# Designing a minibinder against a CheX-like domain

A tyrosine stands among the methionines and other nonpolar residues of this site, offering both an aromatic ring and a hydroxyl for hydrogen bonding. It belongs to the target, a chemotaxis phosphatase CheX-like domain-containing protein from Tumebacillus. Nothing here is measured in the laboratory: all structures and binding effects are computational predictions.

Target sequence: MQVNEVITAILNSAIEGSASVFPFPLTTQKPSLVKTSFPMNATAVLIGVTGDLRGRFLLVAEDSVFASVAESMYGMTLSGEMLNSFVGEIGNIVAGTMATKLSLRKFRVDITPPTVLSGSTTISGFKSAIQVPVDAGERGQLTLLLIFEE

Starting binder, 94 residues: MSKEEAKKEIEKYAEEALKLIESGSDNNEEIEELAEKALEIVLPRIRANDGNIKNPEQRQLRISGLKALMRQFIKQGKLKIFLKNIKKIWKAIN

The predicted pose of the binder on its target:
């Protein structure tokens, strides 16, 4: 099994999982490579990937984008720790959807419980990552980031 | 139970819990139990009131997310805010 096939499957599963969970349309934009570091001032949910690929998948967005999900689903405005807890639950559903989709395609990957990161930070210590900008219209933008280890 | 009956029961449990909170009750277990009872009526109706169930992942997020949110409101001592919003939540998912 070629490494580029595994990377493509994980990325497509993440795109599909995110699109199926979000209650508004998402439009993927052109992927690009990120080398060595990814600076962010945002909230992210991080999901570990092991097996046929070793790496990390992140769903990154400003708090307002994640808050739009809760507002669409419950009519509630969330912030702070409340929003971060909800972001973790978004991550749980996306991770579960990815695992199901990858298993159906016979890929051997394990998905870890999600971790929520917030604030001004730089993710580093990797050689390569693929980022996919995702347009949520007037609600803003998300970034899907797949960090892979050789 | 009808939609109208469910709404009345949710409001009853939420109002009882709010009265205990506003009276300064320290019986957190009773307050939390009343909130749980209201939530238990809401959760199955999310599925029944989802209108269009084309996307089971979104429905799953609605269910699991609401449970997680109530737990977080309890942890932060902010259950009053959740209870005051229960009517809005019911309307949004109905």

The binder's third helix lies across the site, with L61 among target M73, F86, E89, I90 and I93. The backbones of binder L61, R62 and L66 hydrogen-bond to the tyrosine, Y74. The preceding loop and the fourth helix touch the edges.

Every mutation is in the binder, and each mutant is compared with the parent sequence, the best design up to that point.

## Around the target's Y74 and its S20 edge

Q: What happens with R62D in the third helix and I89K in the fourth?

A: The mutant is less likely to bind, by the model. In the parent sequence, R62 lies against target M73 and Y74, and I89 touches target M76. The mutant has no reliable placement. A short acid at 62 and a charge at 89 may each suit these nonpolar neighbours poorly, but their effects cannot be separated.

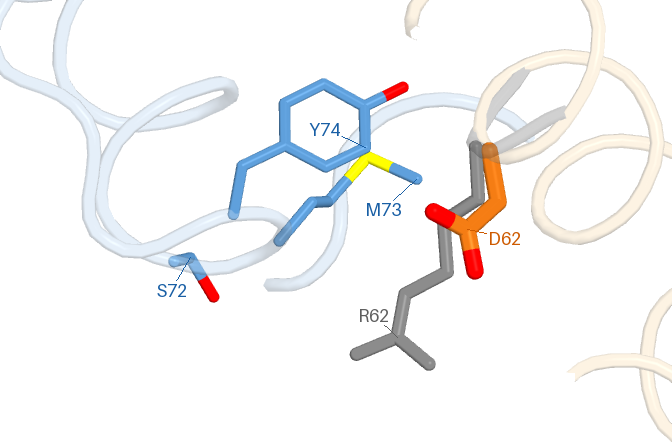
R62D near target S72, M73 and Y74, with the old side chain gray, the new one orange and target residues blue, as in all close-ups. Only one of the repeated predictions is pictured each time, with dashes for its possible hydrogen bonds; the text counts only contacts that most of the models share.

Q: What about Q58M with R62M, both in the third helix?

A: The model finds this mutant far more likely to bind. Q58 touches target V21 and M73 and hydrogen-bonds to the F22 backbone; M58 gives up that bond and rests against P23 and M73. M62 keeps the arginine's contacts, while binder E57 gains target I93 and binder I89 gains Y74. Flexible, nonpolar methionines plausibly suit this greasy patch. Both carry forward into the parent sequence.

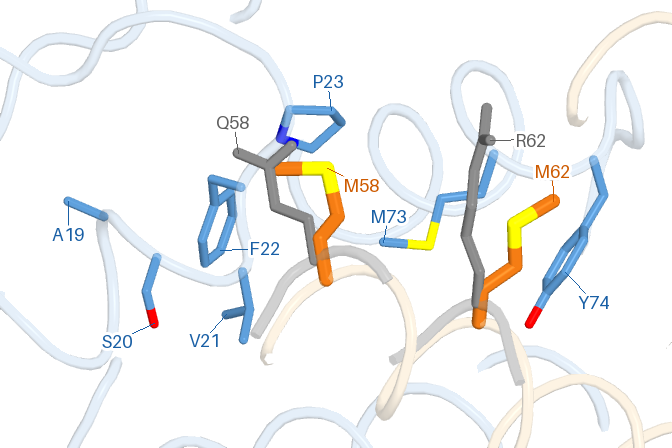
Q58M and R62M beside target A19 to P23, M73 and Y74.

Q: How do M58I, L61E and K78L fare together?

A: Binding becomes far less likely in the model. The mutant cannot be placed with confidence. The parent's M58 meets target P23 and M73, its L61 sits in the largely nonpolar pocket, and its K78 only grazes target M82. Burying glutamate beside the target's own E89 is a likely cost, though the other mutations may contribute.

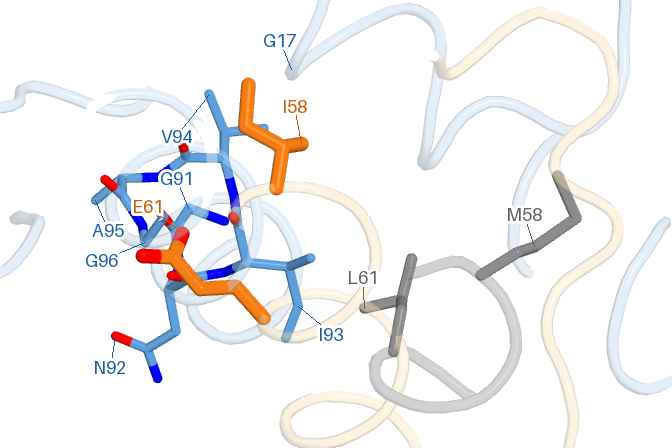
L61E and M58I laid onto the earlier design's pose, with target G17 and G91 to G96.

Q: What does N55R do in the loop before the third helix?

A: It makes the design more likely to bind, by the model. N55 hydrogen-bonds to the backbone of target S20, whereas R55 reaches the backbones of both A19 and S20. Arginine's length and multiple donor groups probably suit exposed carbonyls there. As the only mutation, it earns the credit and joins the parent sequence.

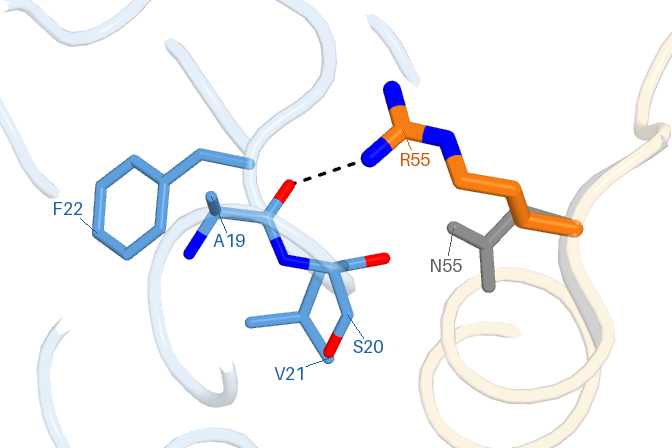
N55R beside target A19, S20, V21 and F22.

## Along the binder's third helix

Q: What follows from L66Q, L69I and Q72L?

A: This mutant is predicted to be far less likely to bind. In the parent sequence, L66 lies against target Y74, L69 touches Y74, L78, M82 and F86, and Q72 hydrogen-bonds to S85. No dependable pose emerges for the mutant. A polar glutamine at 66 may cover the tyrosine ring poorly, but no mutation is tested alone.

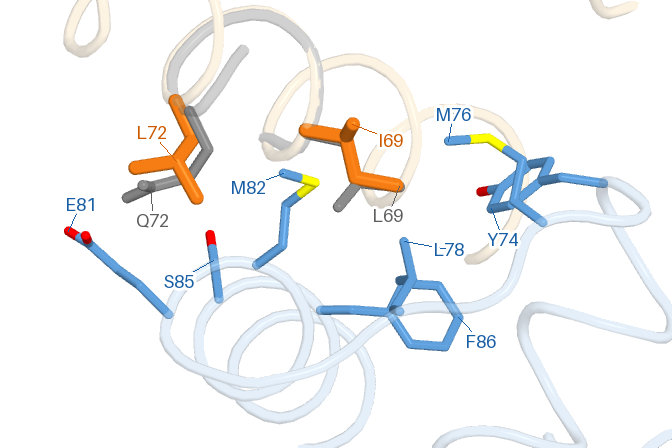
L69I and Q72L near target Y74, M76, L78, E81, M82, S85 and F86.

Q: How do two aromatic residues, R55F and L61Y, fare?

A: By the model, the pair leaves the design far less likely to bind. The new pose is too uncertain to read. Phenylalanine cannot make R55's side-chain hydrogen bonds to the target backbone, and tyrosine may be too bulky for the space L61 fills beside target F86 and I90.

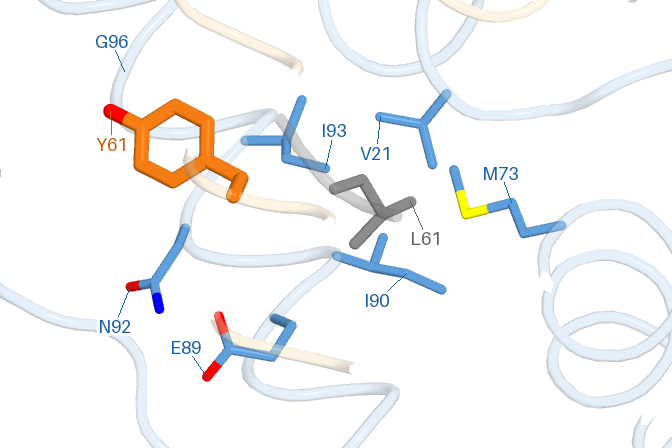
L61Y among target V21, M73, E89, I90, N92, I93 and G96.

Q: And L61W combined with L69S?

A: The mutant is far less likely to bind, according to the model. Its placement is unresolved. Tryptophan may overfill the pocket that holds L61, while small, polar serine would leave L69's nonpolar partners, including target L78 and F86, poorly covered. Either could account for the result.

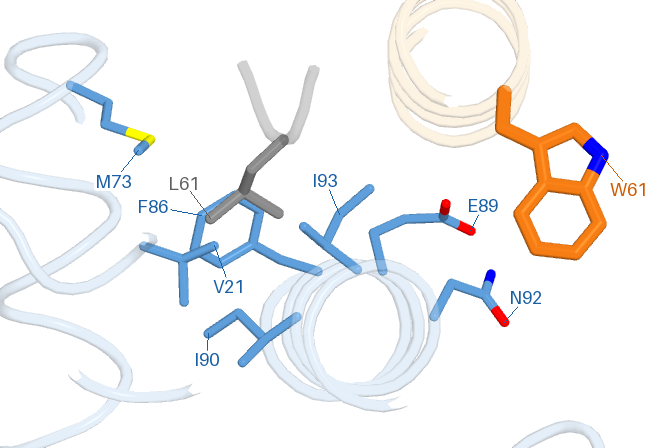
L61W laid onto the earlier design's pose, with target V21, M73, F86, E89, I90, N92 and I93.

Q: What is the effect of Q72A alone?

A: The modelled likelihood of binding stays about the same. Q72 touches and hydrogen-bonds to target S85; A72 touches M82 instead. Binder K78 loses M82, while binder Q76, I89 and A92 gain contacts with target E81, M76 and Y74, respectively. The hydrogen bond seems dispensable, and the parent sequence stays as it is.

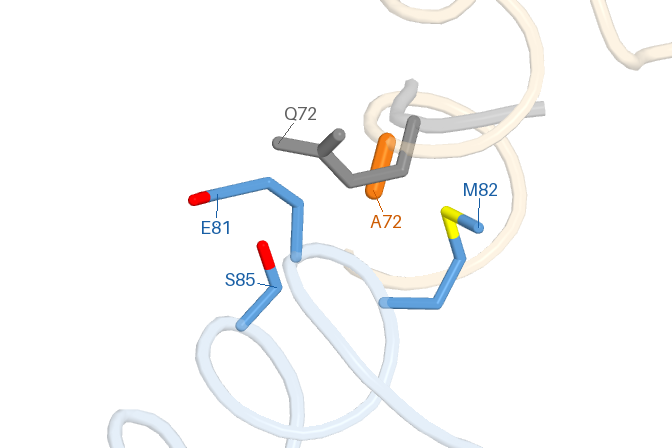
Q72A beside target E81, M82 and S85.

Q: What comes of E57T, L61Y and I89V?

A: The model rates this mutant far less likely to bind. Y61 hydrogen-bonds to target S20 and T97 and touches V21 and I93, but gives up leucine's contacts with M73, F86, E89 and I90. T57 loses E57's contact with S20, while V89 still meets Y74. Binder M58 and L69 also lose target M73 and M82, respectively. The new hydrogen bonds apparently cannot repay the lost packing.

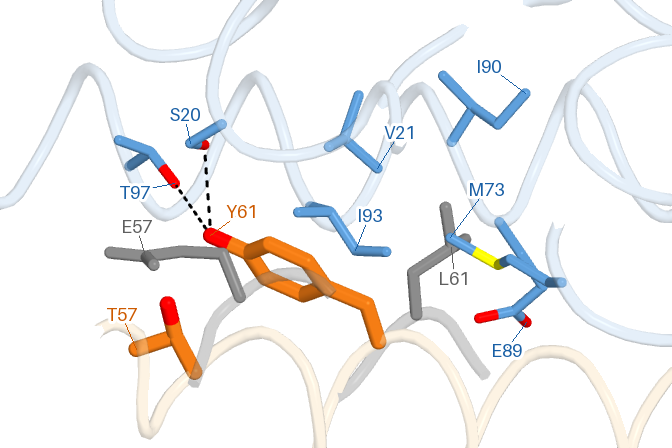
L61Y and E57T with target S20, V21, M73, E89, I90, I93 and T97.

Q: Where do E57A, M62K and L69V lead?

A: They give a mutant that is more likely to bind, by the model. A57 still touches target S20. K62 keeps its M73 contact and backbone bond to Y74, though it no longer lies against the ring. V69 retains L78 and F86 but releases Y74 and M82. Binder L61, Q72 and F73 gain target V21, E81 and L78, respectively.

Smaller side chains may let the helix settle, and replacing an acid while adding a base may suit the target's nearby glutamates. None of the mutations is isolated, and all three enter the parent sequence.

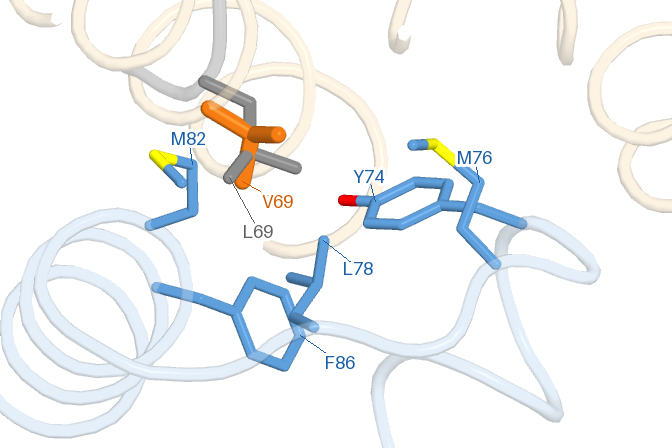
L69V near target Y74, M76, L78, M82 and F86.

## The interface rim and the helices behind it

Q: What happens with A17G in the first helix and L83V in the fourth?

A: Predicted binding becomes far less likely. Neither position holds a steady target contact, before or after. Yet binder R55 loses its bond to target S20 and binder F73 loses L78, although Q76 gains a hydrogen bond to target E81. Glycine and valine favor helices less than the residues they replace, so the binder's fold may be disturbed.

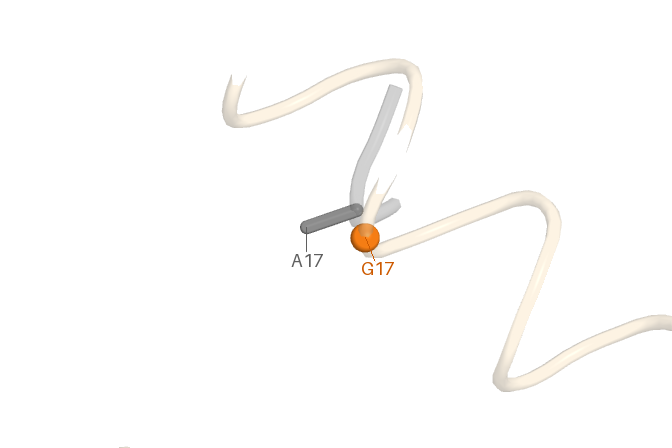
A17G, with the old binder laid onto the new pose and no target residue close enough to draw.

Q: How does Q72A fare in the current parent sequence?

A: The mutant is about as likely to bind as its parent, by the model. Q72 now touches target E81, M82 and S85 and hydrogen-bonds to S85, while alanine keeps only M82. In both backgrounds, then, glutamine's extra contacts appear to add little. Q72 remains.

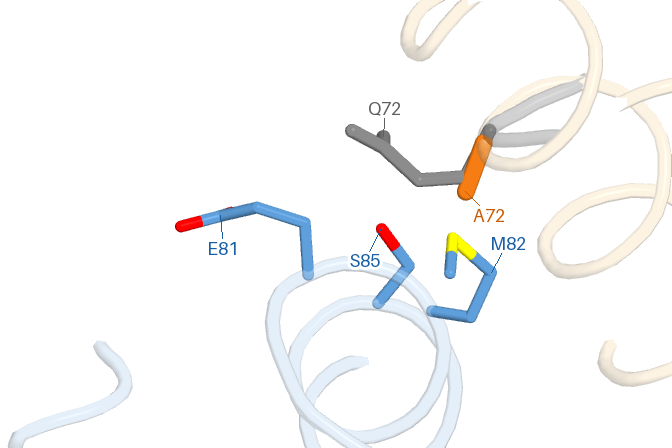
Q72A next to target E81, M82 and S85.

Q: What about A17G, Q60R and K62M together?

A: In the model, this combination is less likely to bind. Position 17 stays away from the target, and R60 only brushes target I93, as Q60 does. M62 regains contact with the Y74 ring, but binder Q72, F73 and Q76 lose contacts with target S85, L78 and E81, respectively. Methionine at 62 belongs to an earlier improvement, so the helix-weakening glycine is a plausible but unproven cause.

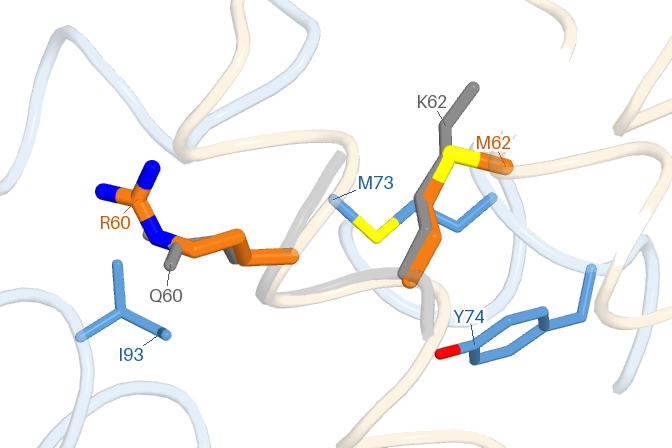
K62M and Q60R with target M73, Y74 and I93.

Q: What does Q76E do, late in the third helix?

A: It leaves the design less likely to bind, by the model. E76 touches target E81 and M82 just as Q76 does. Binder Q72 loses its hydrogen bond to target S85, and the backbone of binder A68 gains one. Since Q72A shows that bond to be expendable, repulsion between E76 and target E81 is the likelier explanation.

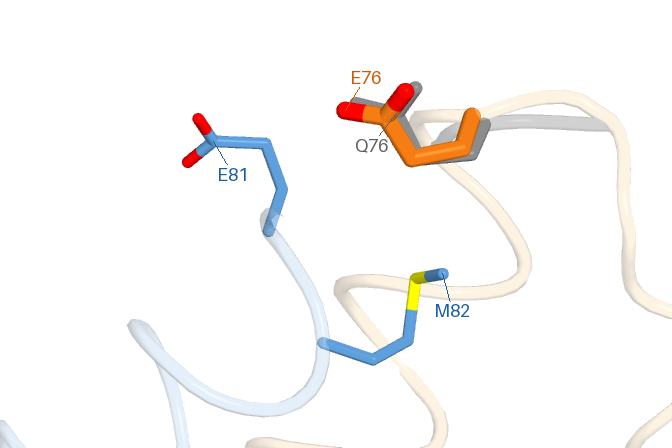
Q76E beside target E81 and M82.

Q: What results from A6G and L18H in the first helix, with N27D in a loop?

A: The model judges the mutant far less likely to bind. None of these positions steadily touches the target in either design, but binder M58, L61 and F73 lose target M73, V21 and L78, respectively. Glycine in a helix and a polar replacement for leucine could loosen the fold that positions those side chains.

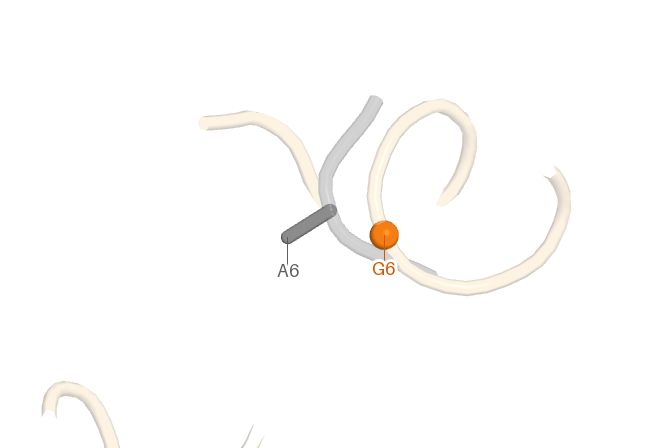
A6G, with the old binder laid onto the new pose and no target residue near enough to show.

Q: How do K7R and E15K in the first helix fare with L43V in the second?

A: This mutant is far less likely to bind, by the model. Old and new residues alike lack steady target contacts. Binder R55 trades its S20 hydrogen bond for simple contact, binder L61 loses target V21, and binder K62 gains Y74. These shifts do not clearly explain so large a drop; altered packing or charge within the binder may be responsible.

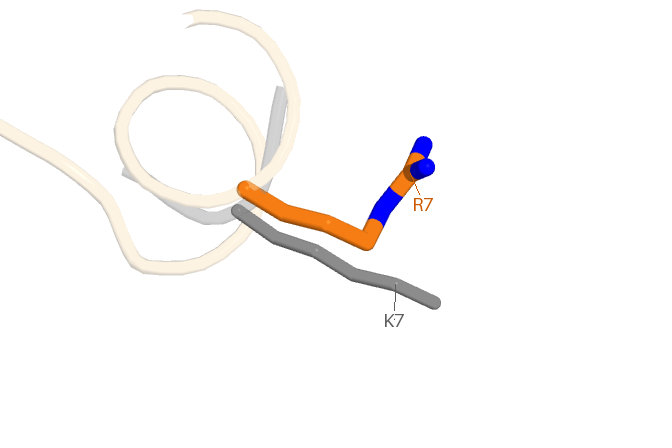
K7R, with the old binder laid onto the new pose and no target residue within drawing range.

## The whole interface

The best design carries N55R, E57A, Q58M, R62K and L69V relative to the start. By the model, it is far more likely to bind than the starting binder, and its interface is confidently predicted.

Final sequence: MSKEEAKKEIEKYAEEALKLIESGSDNNEEIEELAEKALEIVLPRIRANDGNIKRPAMRQLKISGLKAVMRQFIKQGKLKIFLKNIKKIWKAIN

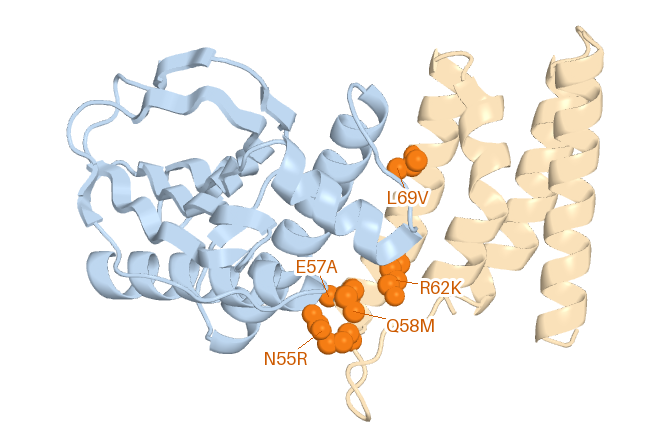
The final complex, with the target pale blue, the binder pale orange and side chains that differ from the start as orange spheres.

The predictions favor a helix whose backbone hydrogen-bonds to target Y74 at binder positions 61, 62 and 66, with leucine at 61 filling the pocket by target M73, F86, I90 and I93. Every mutant with glutamate, tyrosine or tryptophan at 61 fares far worse, though each carries other mutations too.

Around that anchor, the model favors arginine at 55 for the target backbone near S20, methionine at 58 for P23 and M73, and a long side chain such as lysine or methionine at 62. Nonpolar L66, V69 and F73 cover the target surface from Y74 to F86. Alanine is tolerated at 57, and either glutamine or alanine serves at 72.

The predictions argue against an acid at 76, facing target E81, and less conclusively against one at 62. They also favor leaving the supporting helices intact, avoiding new glycines and keeping their leucines even where these do not touch the target.